A nanobody against Regulator of ribonuclease activity B

The target was Regulator of ribonuclease activity B from Balneolaceae, possibly one domain of it: MKRSENINQEVVNNITRFGGDLDEERPVDFFLYFPSEYAAVQVEVELINLRFYTEVRYDELTEDWGLFANKKMNVTTERLEDIGNWMEQLANKYGGQYDGWGTVI

The starting binder was a nanobody: EVQLLESGGGLVQAGDSLRLSCAASGRTFSIREMGWFRQAPGKEREFVAAIRRFPDVTYYADSVKGRFTISRDNAKNTVYLQMNSLKPEDTAIYYCAASTSRGGGFIGVPGDYNYWGQGTQVTVSS

Predicted structure:
């Protein structure tokens, strides 16, 4: 089941509920994890070219490589779904996984 | 399965500091995010702070930003909430929460957390 069907609408509802402006760009955090630094860096380069802020760090607890990406964007149901699908495909291409996104209300 | 146990609550005066602890046990390798929520009498449970699995990524409610600090000790599977400059408005039951689900959404939405502690009372007198 795609997570985006229910979560994207709840995101829009929460922005409105807590006084956010749906047309205003908001920082959105994205989290990806990879079995190697090389894989994480391959994806990092693609995200840098798309104007994301990125960090790659080793996670000693899970013994894998985390990729944090951040970009200001309009938070809409369609955009979040499109980005999430794209992020998942990109991570899987390099043997990693997309761990979702987050933004603070 | 994950179990969460809070400690460190108590009665203090305005301006004091307290440090809350949340010890996680069980299948802790599956935890993706841990956070703190609080609930004052007659109010809905509200977000306080959260920390992601990715190191150093933390989030705070506006009402506590600059006063509270969340941190994690991976060796002890424990998350801390350092609460400085406490105010009477901070009086609440503080709950630790954890998420093991892969996914996204607003940080601090209670429905995104699938494990909860019993809570610890923090009371700040004027």
């Amino acid at each position: 089941m795609k997570r985006s069907e229910n979560i994207n609408q709840e995101v829009v509802n929460n922005i409105t509920r807590f006084g956010g402006d749906l047309d205003e760009e908001r920082p959105v955090d994205f989290f990806l994890y990879f079995p190697s630094e090389y894989a994480a860096v391959q994806v990092e380069v693609e995200l840098i070219n798309l104007r994301f802020y990125t960090e790659v760090r080793y996670d000693e607890l899970t013994e894998d490589w985390g990729l944090f990406a951040n970009k200001k964007m309009n938070v809409t149901t369609e955009r979040l779904e499109d980005i999430g699908n794209w992020m998942e495909q990109l991570a899987n291409k390099y043997g990693g996984q997309y761990d979702g996104w987050g933004t603070v209300i | 399965e994950v179990q969460l146990l809070e400690s460190g609550g108590g009665l203090v005066q305005a301006g004091d500091s307290l440090r809350l602890s949340c010890a996680a046990s069980g299948r802790t390798f599956s935890i993706r995010e841990m956070g703190w929520f609080r609930q004052a009498p007659g109010k809905e449970r509200e977000f306080v702070a959260a920390i992601r699995r990715f190191p150093d990524v933390t989030y705070y409610a506006d009402s506590v930003k600059g006063r509270f600090t969340i941190s994690r000790d991976n060796a002890k599977n424990t998350v801390y909430l350092q609460m400085n400059s406490l105010k009477p408005e901070d009086t609440a039951i503080y709950y630790c929460a954890a998420s093991t689900s892969r996914g996204g959404g607003f940080i601090g939405v209670p429905g995104d957390y699938n494990y909860w502690g019993q809570g610890t009372q923090v009371t700040v007198s004027s």

The site spanned the target's sheet and a neighbouring helix. The nanobody's CDR2 lay over target F31, Y33 and F68, while CDR3 paired with the strand carrying target W101 and T103 and reached the helix at V11, N14 and I15. Numbering runs sequentially along each chain, without an antibody scheme, and residues are the binder's unless marked as the target's.

Every structure and binding outcome here was computed, not measured. Each step modified the template, meaning the best design up to that point.

Step 1. We begin with Y59D/R102Y. Y59 had hydrogen-bonded to target D29 and touched target V104, while R102 bonded to target Q97 and Y98. Predicted affinity decreased, and the model found no reliable placement for the binder. An aspartate beside target D29 may have been repelled, though losing the arginine's bonds could also have mattered.

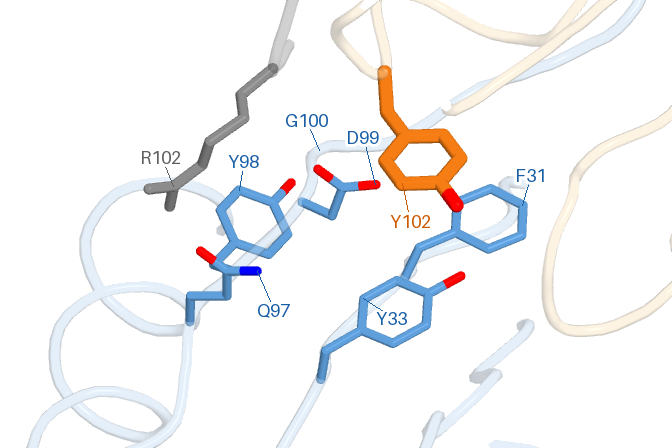
R102Y near target Q97 and Y98, overlaid on the earlier pose, with the old side chain gray, the new one orange and target residues blue. Dashes in these pictures mark polar contacts in a single prediction; the description keeps to bonds found in a majority of the models.

Step 2. Next came R32K/Y59K/G104W/G105I. R32 had formed a salt bridge with target D99, Y59 bonded to target D29, G104 grazed target I7 and W101, and G105 paired with the backbone of target W101. The calculation disfavored this variant and could not settle on a pose. Tryptophan in place of a tiny glycine may have crowded the loop, but any of the changes could have contributed.

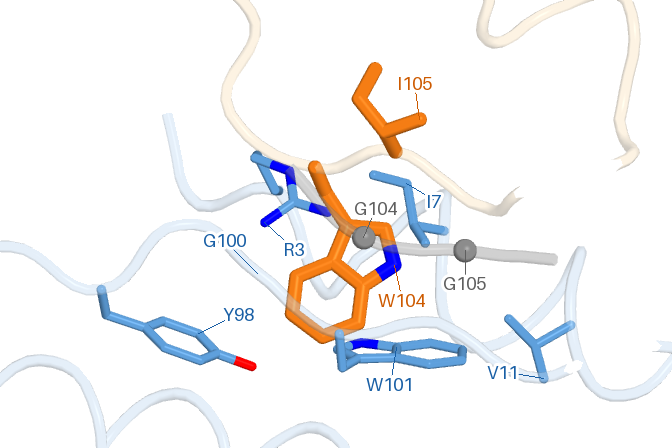
G104W/G105I near target I7, V11 and W101, overlaid on the earlier pose.

Step 3. In F29Y/F106Y, both rings acquired a hydroxyl. F29 had only brushed target T62, whereas F106 nestled among target V11, N14, I15 and T103 to I105. Predicted affinity was essentially unchanged. Y29 made no lasting contact, and Y106 moved to target I7. An aromatic ring there may have been able to find other nonpolar surface.

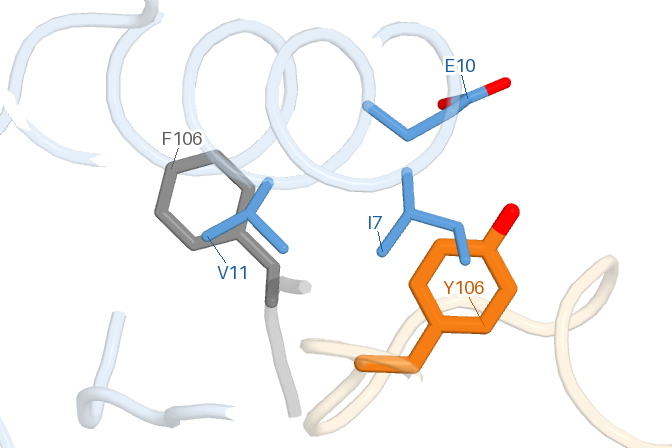
F106Y near target I7, E10 and V11, with the old binder overlaid on the new pose.

Step 4. R52F/F54W/F106E/I107L altered both loops. R52 had bridged to target D99, F54 lay across target F31 and F68, F106 met the helix, and I107 paired with target T103. The variant was less likely to bind, by the model. The pose shifted, E106 made almost no contact, and both the salt bridges to target D99 and the pairing at 107 disappeared. Placing a charge on a largely nonpolar patch was one plausible cost among several.

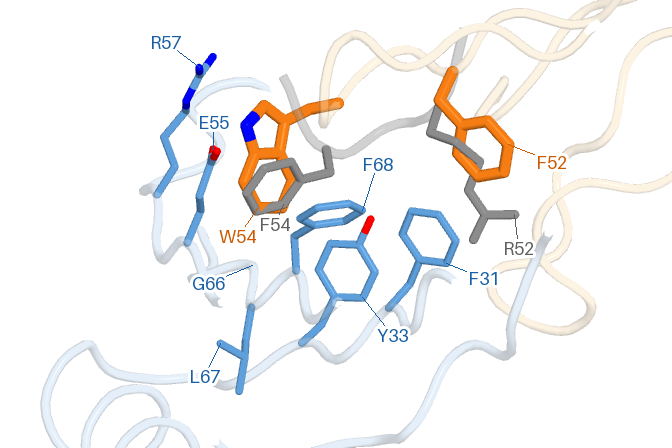
R52F/F54W beside target F31, R57 and F68.

Step 5. Consider D56G/I107Y. D56 had no stable contact, while I107 rested on target G102 and V104 and paired with the backbone of target T103. Predicted affinity increased greatly, and this became the template. Y107 kept the pairing and added a hydrogen bond to target D29, and V109 now reached target F18. Tyrosine probably suited the spot by combining a packing ring with a donor for the carboxylate, though removing D56 from an acidic neighbourhood may also have helped.

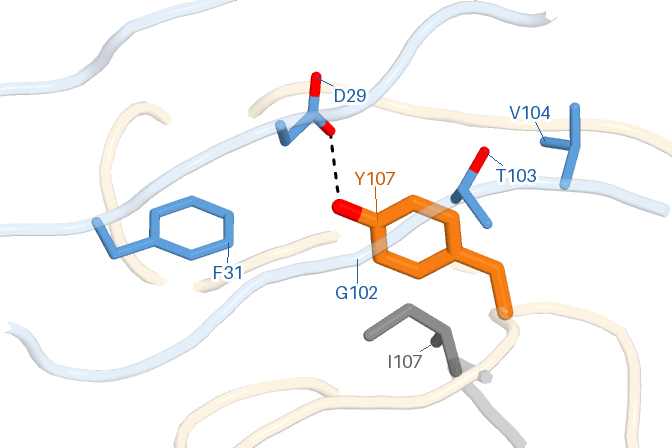
I107Y beside target D29, G102 and T103.

Step 6. Then came P55L/S99A/G103R/G108N. P55 had contacted target R57 and F68, G103 paired with target W101, and S99 and G108 had no regular partners. The set was predicted to boost binding and was carried forward. L55 packed against target R57, D59 and G66, R103 lay on target Y98, and N108 touched target V104 and bonded to the backbone of target I105. A99 stayed out of contact. The added packing and hydrogen bonding plausibly helped, but no single change could be credited.

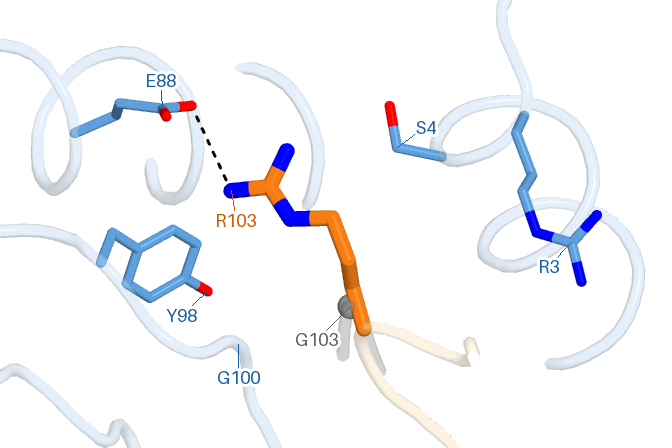
G103R near target E88, Y98 and G100.

Step 7. V57F/G105F introduced two rings. V57 had touched target F68, and G105 paired with target T103. The calculation showed no real preference, so the template stayed. F57 still met target F68, and F105 made backbone bonds to target W101 and T103. Both rings were apparently accommodated without finding new packing partners.

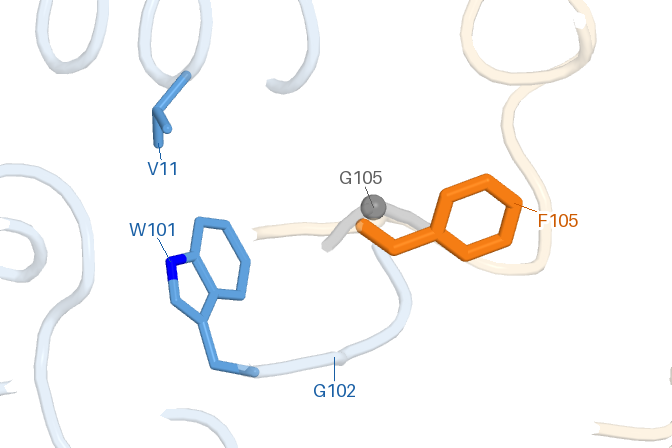
G105F near target V11, W101 and G102.

Step 8. F54Y/L55A changed the tip of CDR2. F54 had packed against target F31 to Y33 and G66 to F68, with L55 on target R57, D59 and G66. Predicted affinity decreased sharply, and no dependable pose emerged. Burying a hydroxyl, shortening the leucine, or both may have spoiled the fit against the sheet.

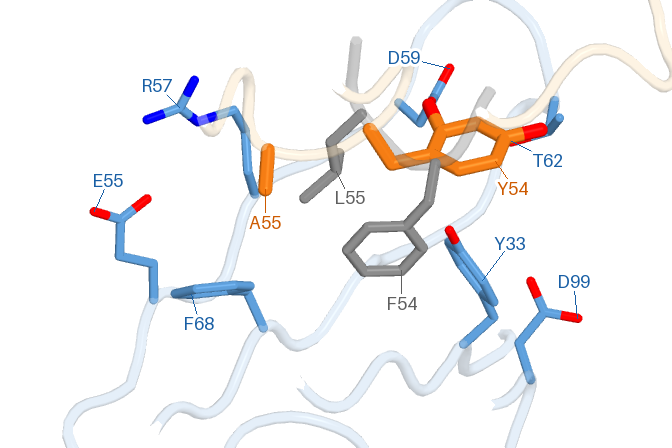
F54Y/L55A near target Y33, R57 and F68.

Step 9. R52P/R103H removed two arginines. R52 had touched target F31 and bridged to target D99, while R103 lay on target Y98 and paired with target W101. The variant was about as likely to bind, by the model, and was not kept. P52 lost contact, H103 retained the pairing and touched target I7, and the pose shifted. A new salt bridge from R53 to target D59 may have offset the loss.

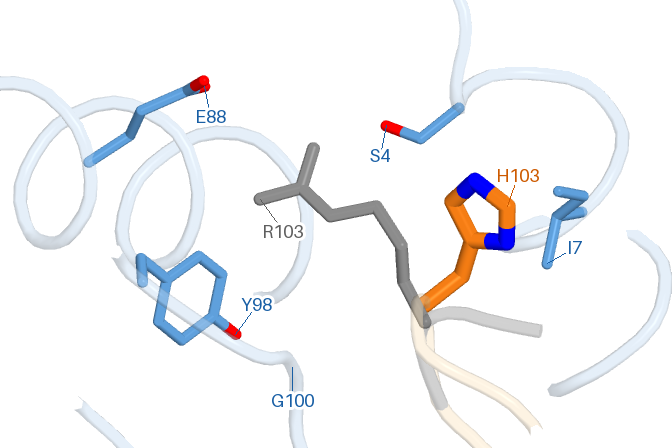
R103H near target I7, Y98 and G100.

Step 10. With G104V/N108L, two positions became more hydrophobic. G104 had skimmed target I7 and W101, and N108 bonded to the backbone of target I105. The calculation strongly disfavored the pair. V104 packed on both of the glycine's neighbours, but L108 lost contact and G105 no longer paired with target T103. Leucine cannot replace an amide's hydrogen bond, and a branched residue at 104 may have distorted the loop.

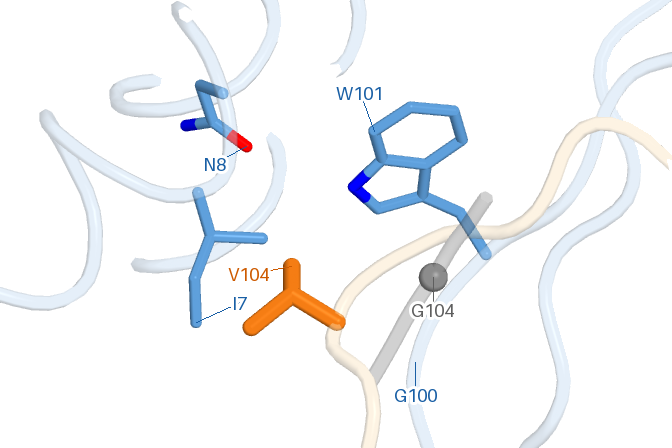
G104V beside target I7 and W101.

Step 11. G104L/Y107L placed leucines in CDR3. G104 had lightly touched target I7 and W101, while Y107 paired with target T103 and packed on target T103 and V104. This was predicted to diminish binding greatly. L104 met target W101, and L107 kept the pairing but packed only on target V104. Those modest differences hardly explained the drop, though loss of the ring or of glycine's flexibility might.

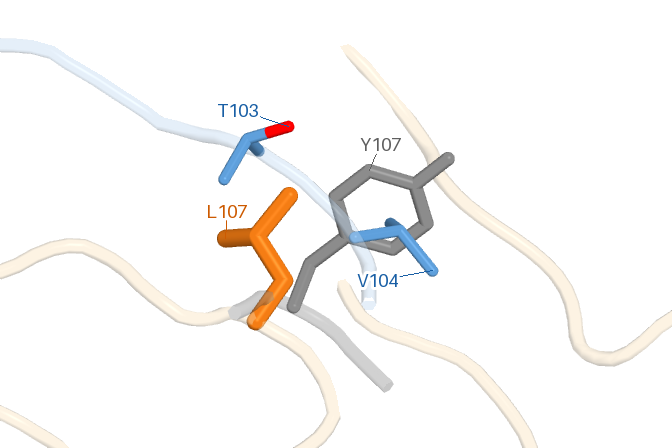
Y107L beside target T103 and V104.

Step 12. Next was L55G/G104L/G105A/V109I. L55 had packed on target R57, D59 and G66, G104 grazed target W101, G105 paired with target T103, and V109 touched target I105. Predicted affinity fell steeply. A105 gained target V11 and W101, and I109 gained target F18, but G55 kept only a backbone bond and the pose shifted. The new contacts seemingly could not make up for losing the leucine at 55 or the glycine at 104.

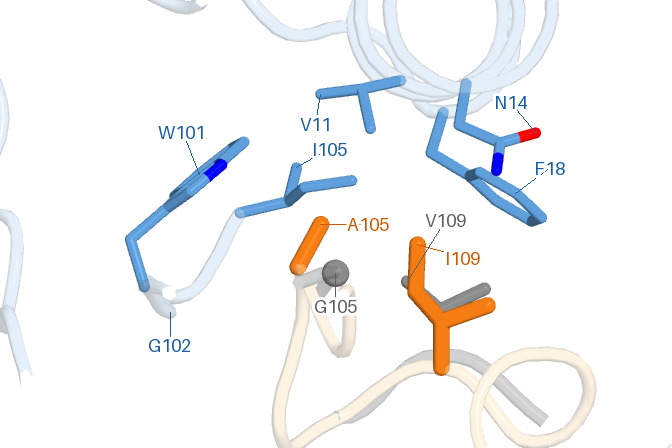
G105A/V109I near target V11, F18, W101 and I105.

Step 13. V57P/G105L revisited two positions. V57 had rested on target F68, and G105 paired with target T103. The calculation favored this variant, which became the template. In a shifted pose, P57 packed on target D29 and F68, L105 made backbone bonds to target W101 and T103, and R53 engaged target Y33 and D59. Proline may have steadied CDR2. Phenylalanine at 105 had made the same bonds in step 7 without a gain, so they alone did not explain it.

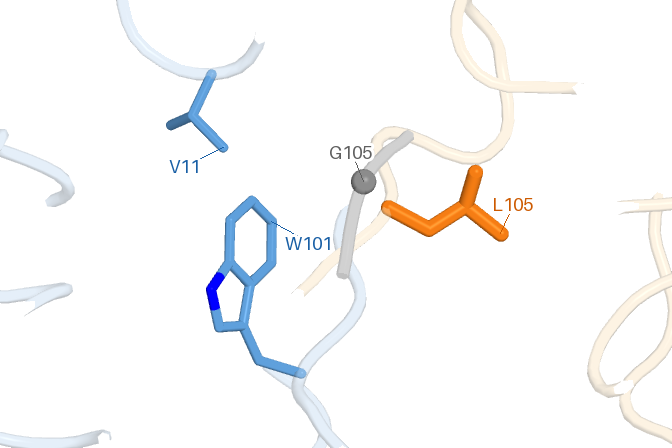
G105L near target V11 and W101.

Step 14. R52T/Y59N/V109G/D112S shrank four side chains. R52 had bridged to target D99, Y59 bonded to target D29, V109 touched target F18, and D112 brushed target N14. Predicted affinity held roughly level, and the template stayed. Those contacts all vanished, though T52 still met target F31 and N59 met target V104. R102 gained packing and a backbone bond to target W101, perhaps compensating.

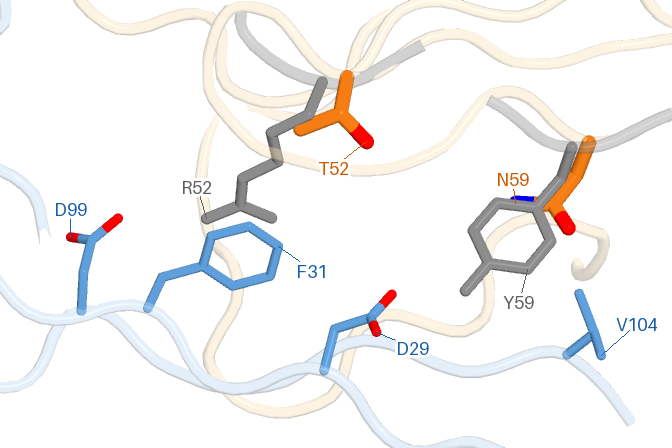
R52T/Y59N near target D29, F31, D99 and V104.

Step 15. Now take L55A/L105Q. L55 had covered target E55, R57, G66 and F68, and L105 paired with target W101 and T103. The variant was far less likely to bind, by the model. Q105 kept both backbone bonds, but A55 touched only target R57. As in steps 8 and 12, a small residue at 55 probably left the sheet poorly covered, although glutamine's polarity may have added to the cost.

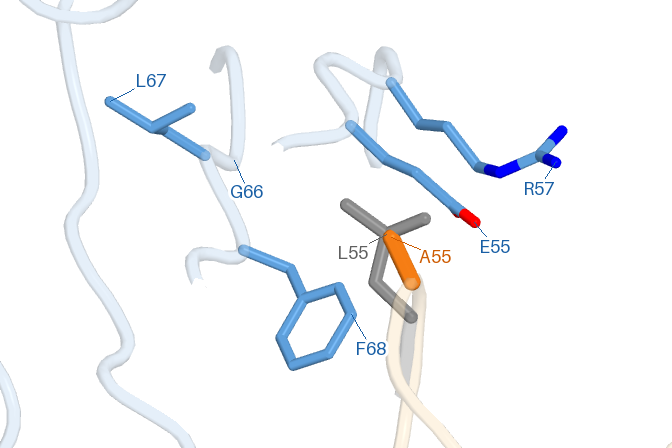
L55A beside target E55, R57, G66 and F68.

Step 16. In F29L/S101P/R103G/P110E, F29 had touched target L61, R103 contacted target I7 and W101, and S101 and P110 had no steady partners. The calculation was indifferent, and nothing was carried forward. L29 still met target L61, G103 paired with target D99, and P101 and E110 remained uninvolved. Together with step 9, this suggested that 103 worked mainly through its backbone.

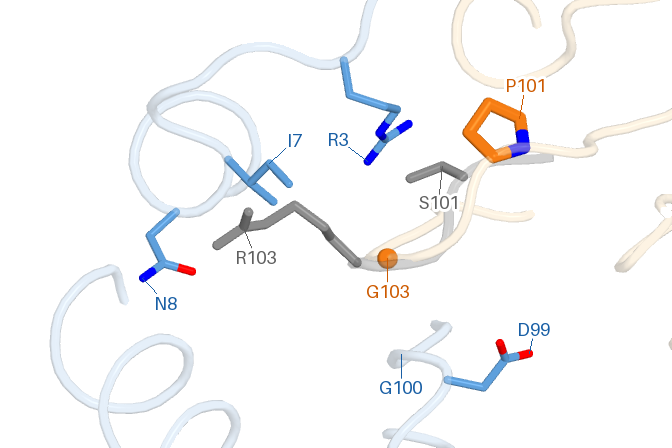
S101P/R103G near target I7, D99 and G100.

Step 17. F106E/N108Q came next. F106 had sat between the helix and target W101, T103 and I105, while N108 touched target V104 and bonded to target I105. Predicted affinity decreased. E106 hydrogen-bonded to target N14 but lost target I15, W101 and T103, whereas Q108 preserved the bond to target I105. A polar bond was probably a poor exchange for the ring's broad packing.

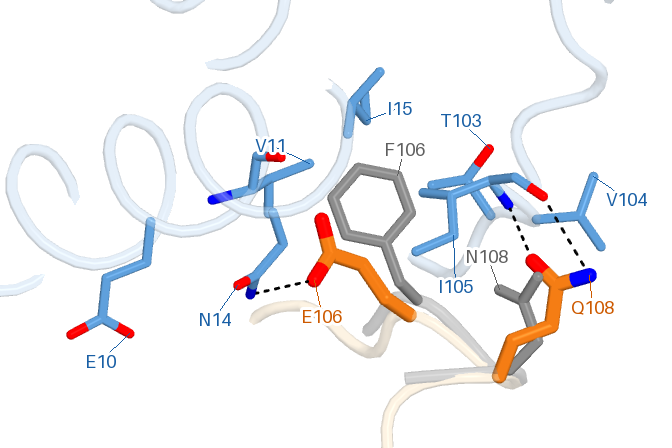
F106E/N108Q near target V11, N14, V104 and I105.

Step 18. G104R/F106T altered two residues facing the helix. G104 had grazed target I7 and W101, and F106 filled the space between helix and strand. The pair was predicted to diminish binding. R104 packed on target I7, V11 and W101 and bridged to target E10, but T106 touched only target V11. The arginine's contacts apparently did not repay the loss of the ring, the glycine, or both.

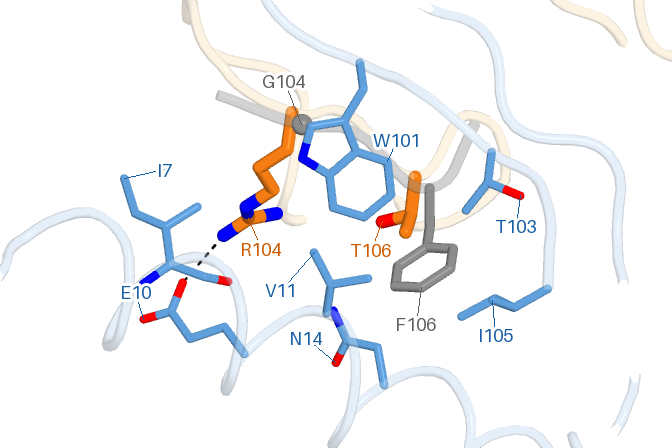
G104R/F106T near target I7, E10, V11 and W101.

The best design overall came from step 13 and carried P55L/D56G/V57P/S99A/G103R/G105L/I107Y/G108N. The calculation favored it by a wide margin over the start and modelled its interface with confidence.

Its sequence was: EVQLLESGGGLVQAGDSLRLSCAASGRTFSIREMGWFRQAPGKEREFVAAIRRFLGPTYYADSVKGRFTISRDNAKNTVYLQMNSLKPEDTAIYYCAAATSRRGLFYNVPGDYNYWGQGTQVTVSS

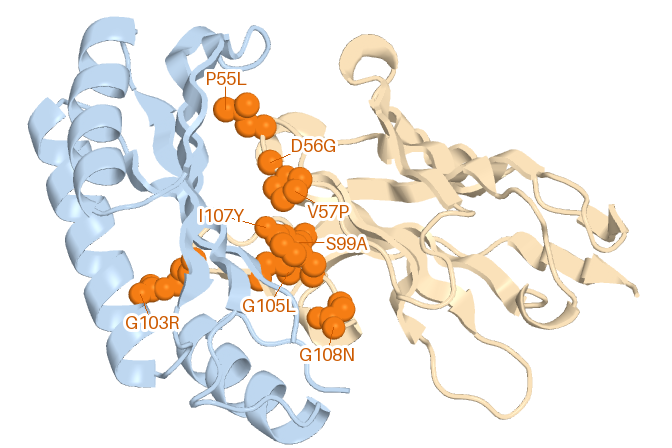
The final complex, with the target pale blue, the binder pale orange and side chains that differ from the start as orange spheres.

So what did this target want? The predictions favored nonpolar packing on both sheet and helix, joined by backbone pairing between CDR3 and target W101 and T103. On the sheet, they favored F54 and a substantial hydrophobic side chain at 55, as in leucine, with P57 beside target F68 and R53 facing target D59. In CDR3, they favored an aromatic ring at 106 against the helix, tyrosine at 107 to pack and bond to target D29, and an amide at 108 to reach the backbone of target I105. Leucine at 105 accompanied a predicted gain, while positions 29, 52 and 103 tolerated some variety.

The predictions argued against replacing G104, shrinking L55, enlarging F54, putting a charge at 59 or using a nonaromatic residue at 106 or 107. Because the changes always came in groups, these preferences are inferences, best supported where the pattern recurred, as at 55, 104 and 106.